Mutational analysis of a minibinder against a bacterial phosphopantetheine-binding protein

The target is a bacterial phosphopantetheine-binding protein.

Target sequence: MNFFFFLYEAPKGEVEELLAKHWCELLGIEQVSRNDSFFMLGGNSLLAVRLVSRLRSAGYTLGLQDIFASPCLVDMAKACHKAQEILEIPANVITAETVKITPEMLPLASMT

Starting binder sequence: SRAEKRRLLSALNRALSRRFAYYMRTGASSRRISRATRLGAEILDAIDDGDDPEDVERMIAAL

Predicted starting complex, target first:
């Protein structure tokens, strides 16, 4: 309990704050430091599944593997993305990037 | 009952922990991990909704 009072650092930015909100709800705590670990605060596989589900309902994607690989709030937030952020790139920009990549890959496809 | 829900949640947590530990150890695909995550969420909802424990146990066993 007392350990948390020495290293508190508030979540910074929209994604960290959203993630902290859900952690607090799931773990039954009032606040989290950006340096706290989900599992050190009492998280488990069941709560991790629930976290992924709640974030998806809020329009964010986070893989379960990312929770285990990046259990600290600040690091987990880096793996958490808005679904719309994947689609924010204009179609014309995406098409230009696709054309640059696609021509180099097409010759290999004719071999299979 | 509350005691029954607690038992089912504990069983689900054990099953999820075993499955995900296996997946992390063996480098399972994102698709396989995501499927297990969705199934786990469905079982959680079934427990919260008070579904028949025998049905929930079958769902857990199928993970």
């Amino acid at each position: 309990m007392n350990f948390f009072f020495f290293l508190y650092e508030a979540p910074k930015g929209e994604v960290e704050e959203l993630l902290a909100k859900h952690w607090c709800e799931l773990l039954g705590i009032e606040q989290v430091s950006r340096n706290d670990s989900f599992f050190m605060l009492g998280g488990n596989s069941l709560l991790a599944v629930r976290l992924v589900s709640r974030l998806r309902s809020a329009g964010y994607t986070l893989g379960l593997q990312d929770i285990f690989a990046s259990p600290c709030l600040v690091d987990m937030a880096k793996a958490c993305h808005k679904a719309q952020e994947i689609l924010e790139i204009p179609a014309n920009v995406i098409t230009a990037e696709t054309v640059k990549i696609t021509p180099e890959m097409l010759p290999l496809a004719s071999m299979t | 009952s509350r005691a029954e829900k607690r038992r089912l949640l504990s069983a689900l947590n054990r099953a999820l922990s075993r499955r995900f530990a296996y997946y992390m150890r063996t480098g399972a695909s994102s698709r396989r991990i995501s499927r297990a995550t969705r199934l786990g969420a469905e079982i959680l909802d079934a427990i919260d909704d008070g579904d028949d424990p025998e049905d929930v146990e079958r769902m857990i066993a199928a993970l």

All structures and binding effects described here are computed predictions, not experimental measurements.

(1) Summary for Asn13→Thr + Arg38→Leu + Leu44→Met in the binder: a large predicted setback. In the starting design, Asn13 rests against target Asn44 and Leu46 and hydrogen-bonds to the backbone of target Ser45 and Leu46. Binder Leu44 lies against target Leu46, Val49 and Arg50, while binder Arg38 only grazes target Arg56. The variant cannot be placed reliably on the target. The shorter threonine may miss the backbone hydrogen bonds, but the three effects cannot be separated. The starting design remains the parent sequence.

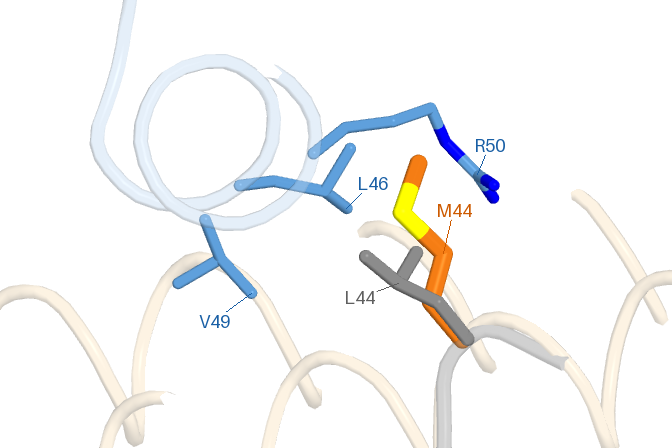
Binder Leu44→Met, with the old side chain in gray, the new one in orange, and target Leu46, Val49 and Arg50 in blue. Here and below, any dashes link polar atoms that lie close in one sampled model; only those that persist from model to model count as bonds in the text.

(2) The Ile33→Pro + Leu44→Met + Asp48→Glu variant's predicted grip on the target is much looser than before. In the parent sequence, Ile33 contacts target Leu64 and Gln65, and Asp48 forms a salt bridge with target Arg50, which binder Leu44 also touches. No dependable complex emerges for the variant. Proline could distort the binder's second helix, although either milder mutation may contribute. None is retained.

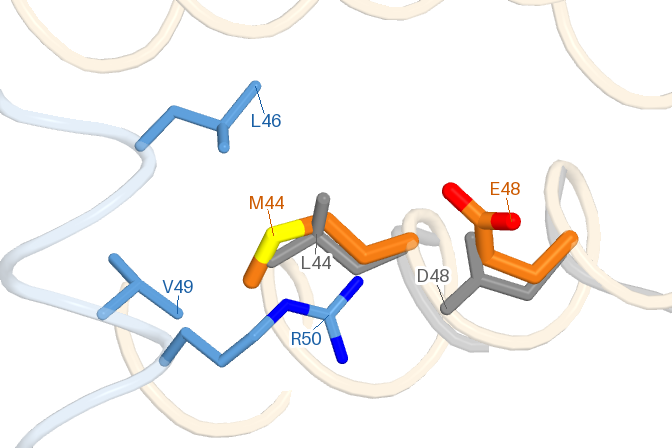
Binder Leu44→Met + Asp48→Glu, shown with target Leu46, Val49 and Arg50.

(3) Swap in Glu4→Thr + Met24→Phe + Thr26→Ser and the design is predicted to bind more strongly. Binder positions 4 and 26 have no persistent target contact before or after. Phe24 lies against target Gln65 and Phe68, as methionine does, while binder Ile33 loses its contact with target Gln65. A rigid aromatic ring may suit target Phe68 better than a flexible chain, but this design does not isolate that effect. All three mutations enter the parent sequence.

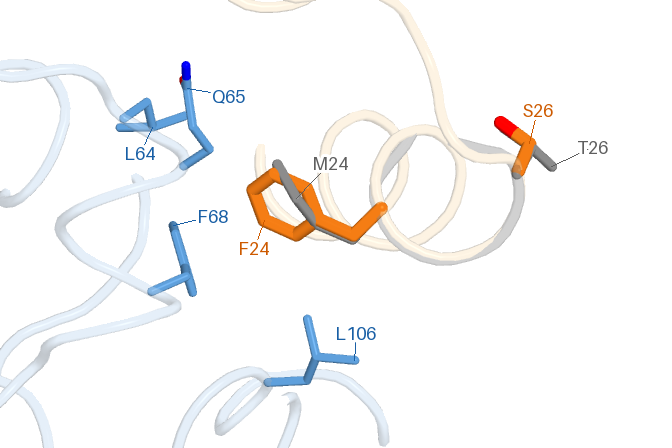
Binder Met24→Phe + Thr26→Ser, shown with target Leu64, Gln65 and Phe68.

(4) For Thr37→Asp, the prediction is a major setback. Binder Thr37 sits on the second helix against target Val49 and Val52, and the variant has no well-defined binding mode. Aspartate removes threonine's methyl group and brings a charge to a nonpolar patch, where shedding its water is probably costly. Thr37 stays.

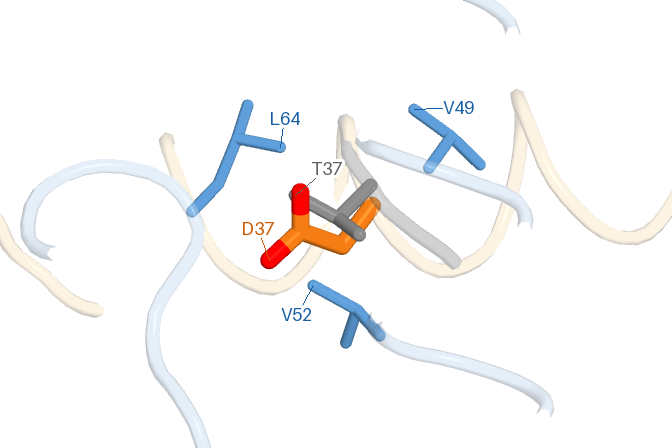
Binder Thr37→Asp, shown with target Val49, Val52 and Leu64.

(5) The Arg38→His variant's modelled grip is looser than that of the parent sequence. Binder Arg38 now has no lasting target contact, whereas histidine brushes target Arg56. Elsewhere, binder Phe20 gains a contact with target Ser45. These added contacts do not explain the decline, and arginine is kept.

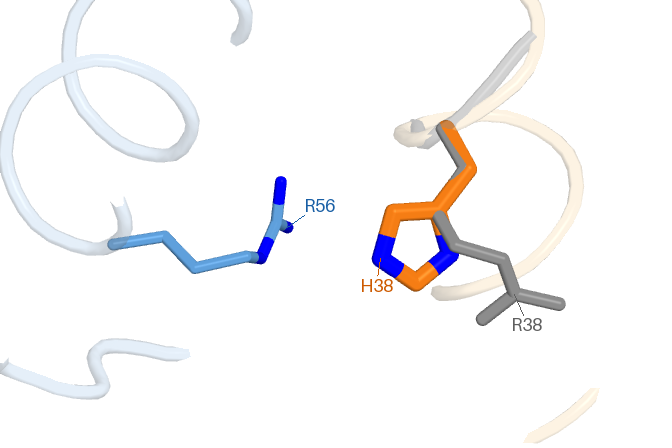
Binder Arg38→His, shown with target Arg56.

(6) With Ser17→Phe swapped in, the design ends up a far weaker binder in the prediction. Ser17, on the binder's first helix, hydrogen-bonds to target Ser45. Phenylalanine's side chain cannot make that bond and is probably too bulky for the space, though the variant's position on the target is too uncertain to confirm crowding. The mutation is discarded.

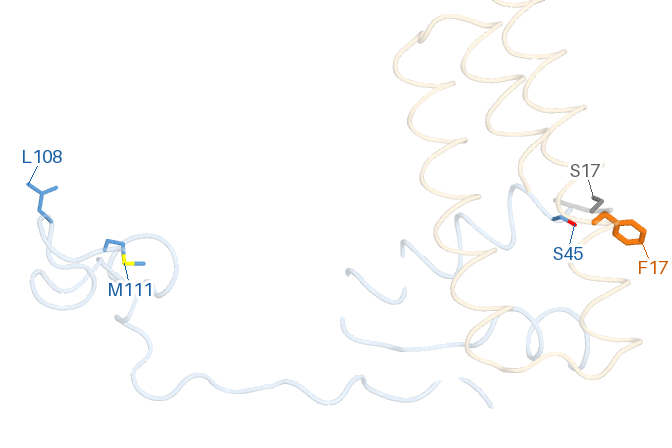
Binder Ser17→Phe, shown with target Ser45, Leu108 and Met111.

(7) Summary for Leu9→Gly + Asn13→Gln + Arg38→Glu: a large loss in predicted binding. Binder Leu9 and Asn13 both touch target Leu46 in the parent sequence, and the new contacts cannot be assigned. Glycine removes a side chain and may loosen the first helix, while glutamine's extra carbon may misalign the hydrogen bonds to the target backbone. Glu38 also reverses a charge, so no single cause is established. The parent sequence is unchanged.

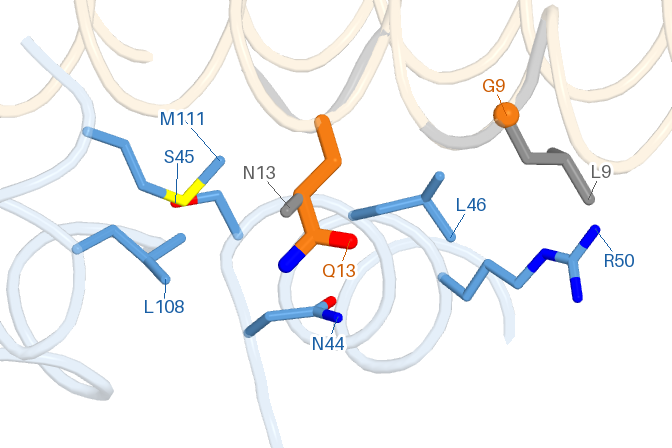
Binder Leu9→Gly + Asn13→Gln, shown with target Asn44, Ser45, Leu46 and Arg50.

(8) The Phe24→His variant is expected to hold the target much more loosely. Binder Phe24 rests on target Gln65 and Phe68, and the histidine design finds no convincing placement. Histidine keeps an aromatic ring but is smaller and more polar. Since both methionine and phenylalanine support a modelled complex, hydrophobic character seems to matter more here than a ring alone. Phe24 is retained.

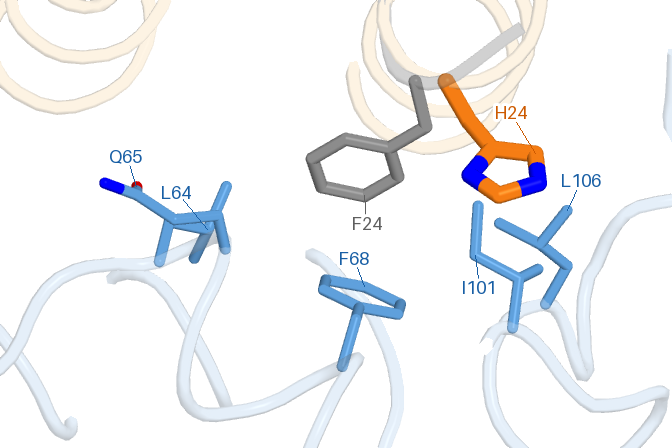
Binder Phe24→His, shown with target Leu64, Gln65 and Phe68.

(9) Swap in Leu12→Trp and predicted binding becomes much weaker. Binder Leu12 is one of several side chains gathered around target Leu46. The variant's bound arrangement is unresolved, but a plausible reading is that the large indole ring cannot fit this shared space despite being hydrophobic. Leucine stays.

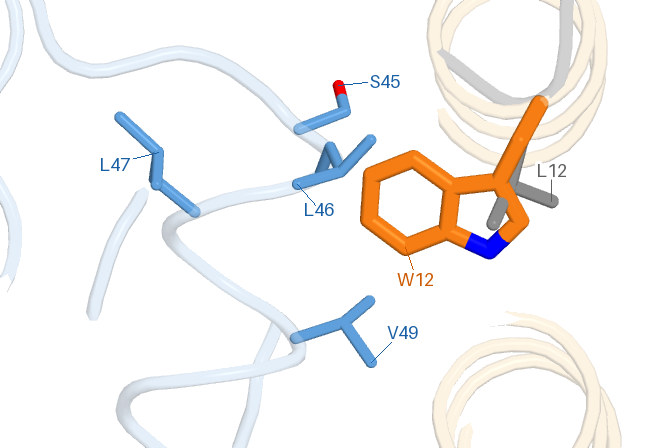
Binder Leu12→Trp, shown with target Ser45, Leu46, Leu47 and Val49.

(10) For Asn13→Trp + Ser17→Leu + Ile33→Ser, the computed result is a severe setback. The first two mutations remove the binder side chains that hydrogen-bond to target Ser45 and Leu46. The third puts a small polar residue where isoleucine meets target Leu64. No trustworthy complex results, and any of these apparent mismatches in polarity or size could be responsible. All three are dropped.

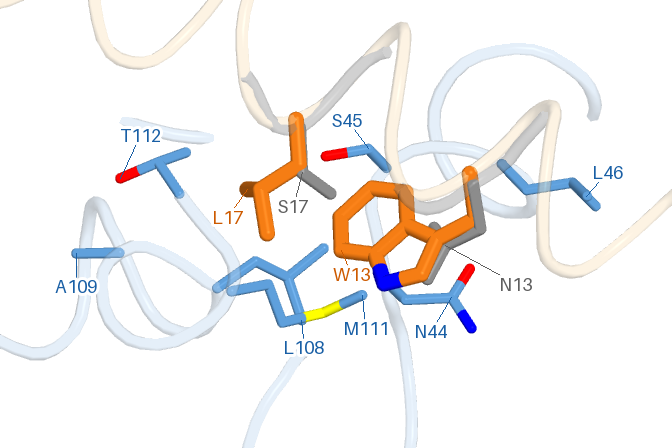
Binder Asn13→Trp + Ser17→Leu, shown with target Asn44, Ser45 and Leu46.

(11) The Phe20→Gln + Ala21→Glu + Arg38→Phe variant's predicted grip is far looser than before. Binder Phe20 spans target Val49 and Leu64, while binder Ala21 and Arg38 lack stable target contacts. Replacing the ring with a polar amide plausibly weakens this hydrophobic patch. However, the variant's contacts are uncertain and the other two mutations may also matter. The parent sequence stands.

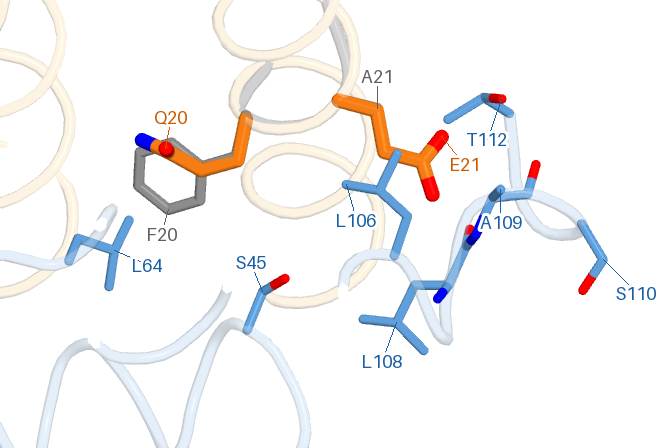
Binder Phe20→Gln + Ala21→Glu, shown with target Ser45, Leu64, Leu106 and Leu108.

(12) Introducing Ala41→Tyr gives a binder that is predicted to be much weaker. Ala41, on the binder's second helix, makes only glancing contact with target Val49 and Ser53, and the tyrosine design has no settled position on the target. Light contact need not mean spare room: the large ring may push the two surfaces apart. Alanine is kept.

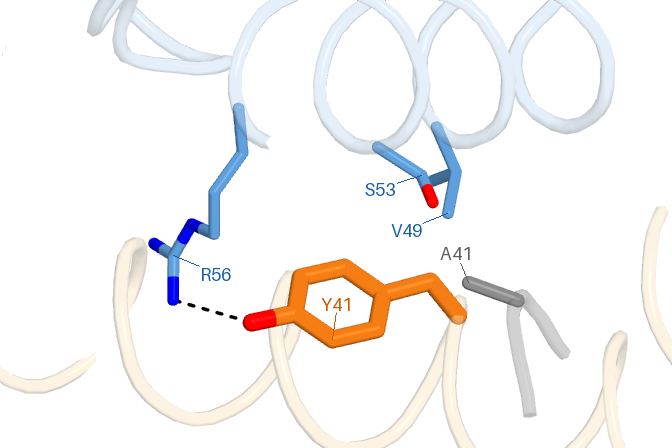
Binder Ala41→Tyr, shown with target Val49, Ser53 and Arg56.

(13) Summary for Ala21→Met: a predicted setback. Neither side chain at this first-helix position engages the target consistently, and binder Ile33 regains its contact with target Gln65. The contacts offer no reason for the loss. The mutation is not carried forward.

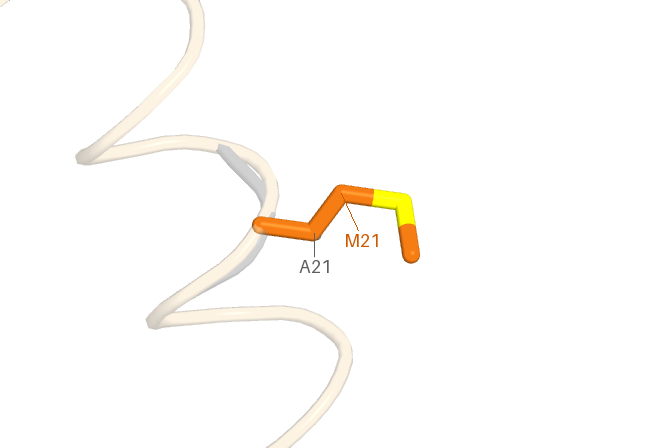
Binder Ala21→Met, with no target residue near enough to be drawn.

(14) The Leu9→Glu variant's predicted grip on the target is much tighter than before. Binder Leu9 lies against target Leu46, and glutamate preserves that contact while adding a salt bridge to target Arg50. Its methylene groups appear to supply enough nonpolar surface, while its carboxylate gives the arginine a second acidic partner alongside binder Asp48. The gain belongs to this single mutation and probably reflects the new charge pair. Glu9 joins the parent sequence.

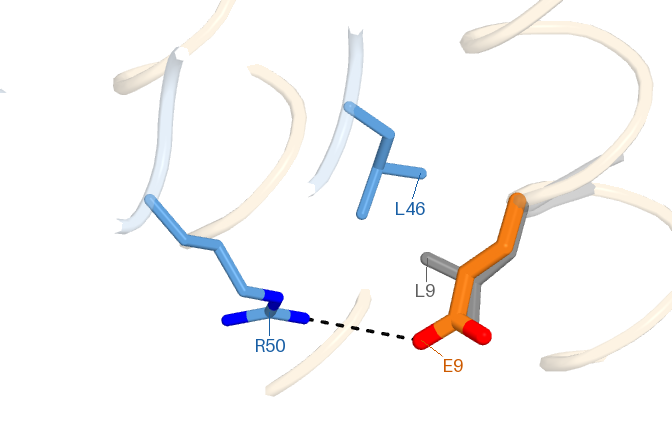
Binder Leu9→Glu, shown with target Leu46 and Arg50.

(15) Swap in Phe20→Met + Leu44→Gln + Asp48→Trp and computed binding falls sharply. Binder position 20 loses the ring that covers target Val49 and Leu64, and position 44 turns polar beside target Leu46 and Val49. Tryptophan cannot reproduce aspartate's salt bridge to target Arg50. With no reliable complex for the variant, each is a possible cause, and none is adopted.

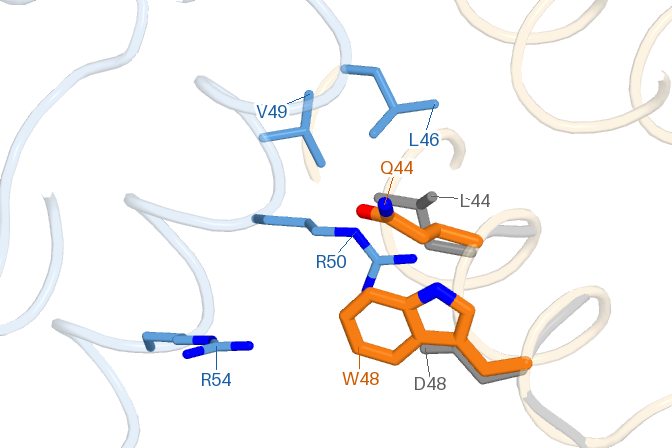
Binder Leu44→Gln + Asp48→Trp, shown with target Leu46, Val49, Arg50 and Arg54.

(16) For Glu9→Lys + Leu12→Lys + Leu16→Tyr, the prediction is a large setback. Lys9 puts a positive charge where glutamate pairs with target Arg50, and Lys12 puts another where leucine meets target Leu46. Tyr16 enlarges a binder side chain that sits against target Ser45 and Val49. The binding geometry is undetermined, so repulsion, charge burial and crowding all remain inferences. The parent sequence is kept.

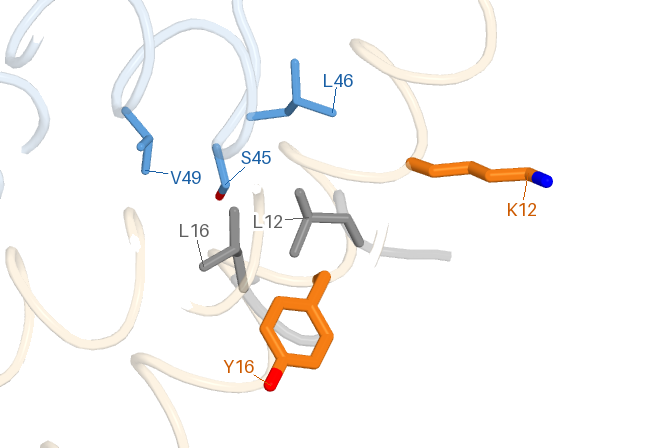
Binder Leu12→Lys + Leu16→Tyr, shown with target Ser45, Leu46 and Val49.

The best overall is design 14, which carries Glu4→Thr + Leu9→Glu + Met24→Phe + Thr26→Ser. It is predicted to bind far better than the starting design, and its interface is modelled with confidence.

Final binder sequence: SRATKRRLESALNRALSRRFAYYFRSGASSRRISRATRLGAEILDAIDDGDDPEDVERMIAAL

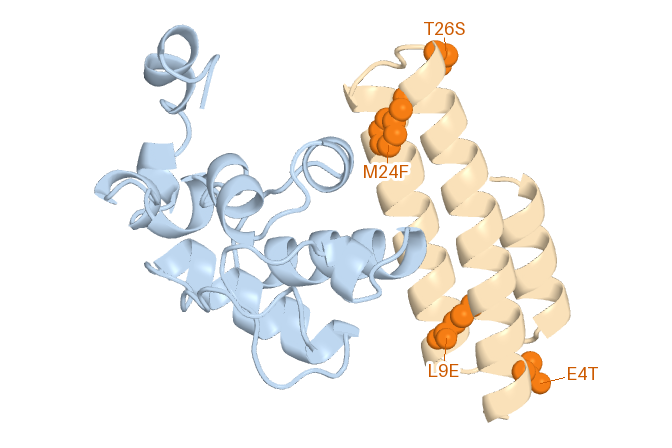
The final complex, with the target in pale blue, the binder in pale orange, and side chains that differ from the start as orange spheres.

Against this target, the predictions favor two helices that cover the nonpolar surface formed by target Leu46, Val49, Val52, Leu64 and Phe68. The binder does this with leucines at positions 12, 16 and 44, phenylalanines at 20 and 24, isoleucine at 33 and a small, uncharged threonine at 37. Compact polar side chains, binder Asn13 and Ser17, supply hydrogen bonds around target Ser45. Acidic residues at binder positions 9 and 48 pair with target Arg50, and Glu9 gives the only gain traced to one mutation.

The single mutations argue against large aromatic residues at binder positions 12, 17 and 41, a negative charge at 37 and a polar ring at 24. Met21 and His38 are also disfavored, less severely and without a clear structural reason. The combined mutations suggest, more tentatively, avoiding proline or glycine within the helices, lysine near target Leu46 and Arg50, replacement of binder Asn13, and polar substitutes at binder positions 20, 33 and 44.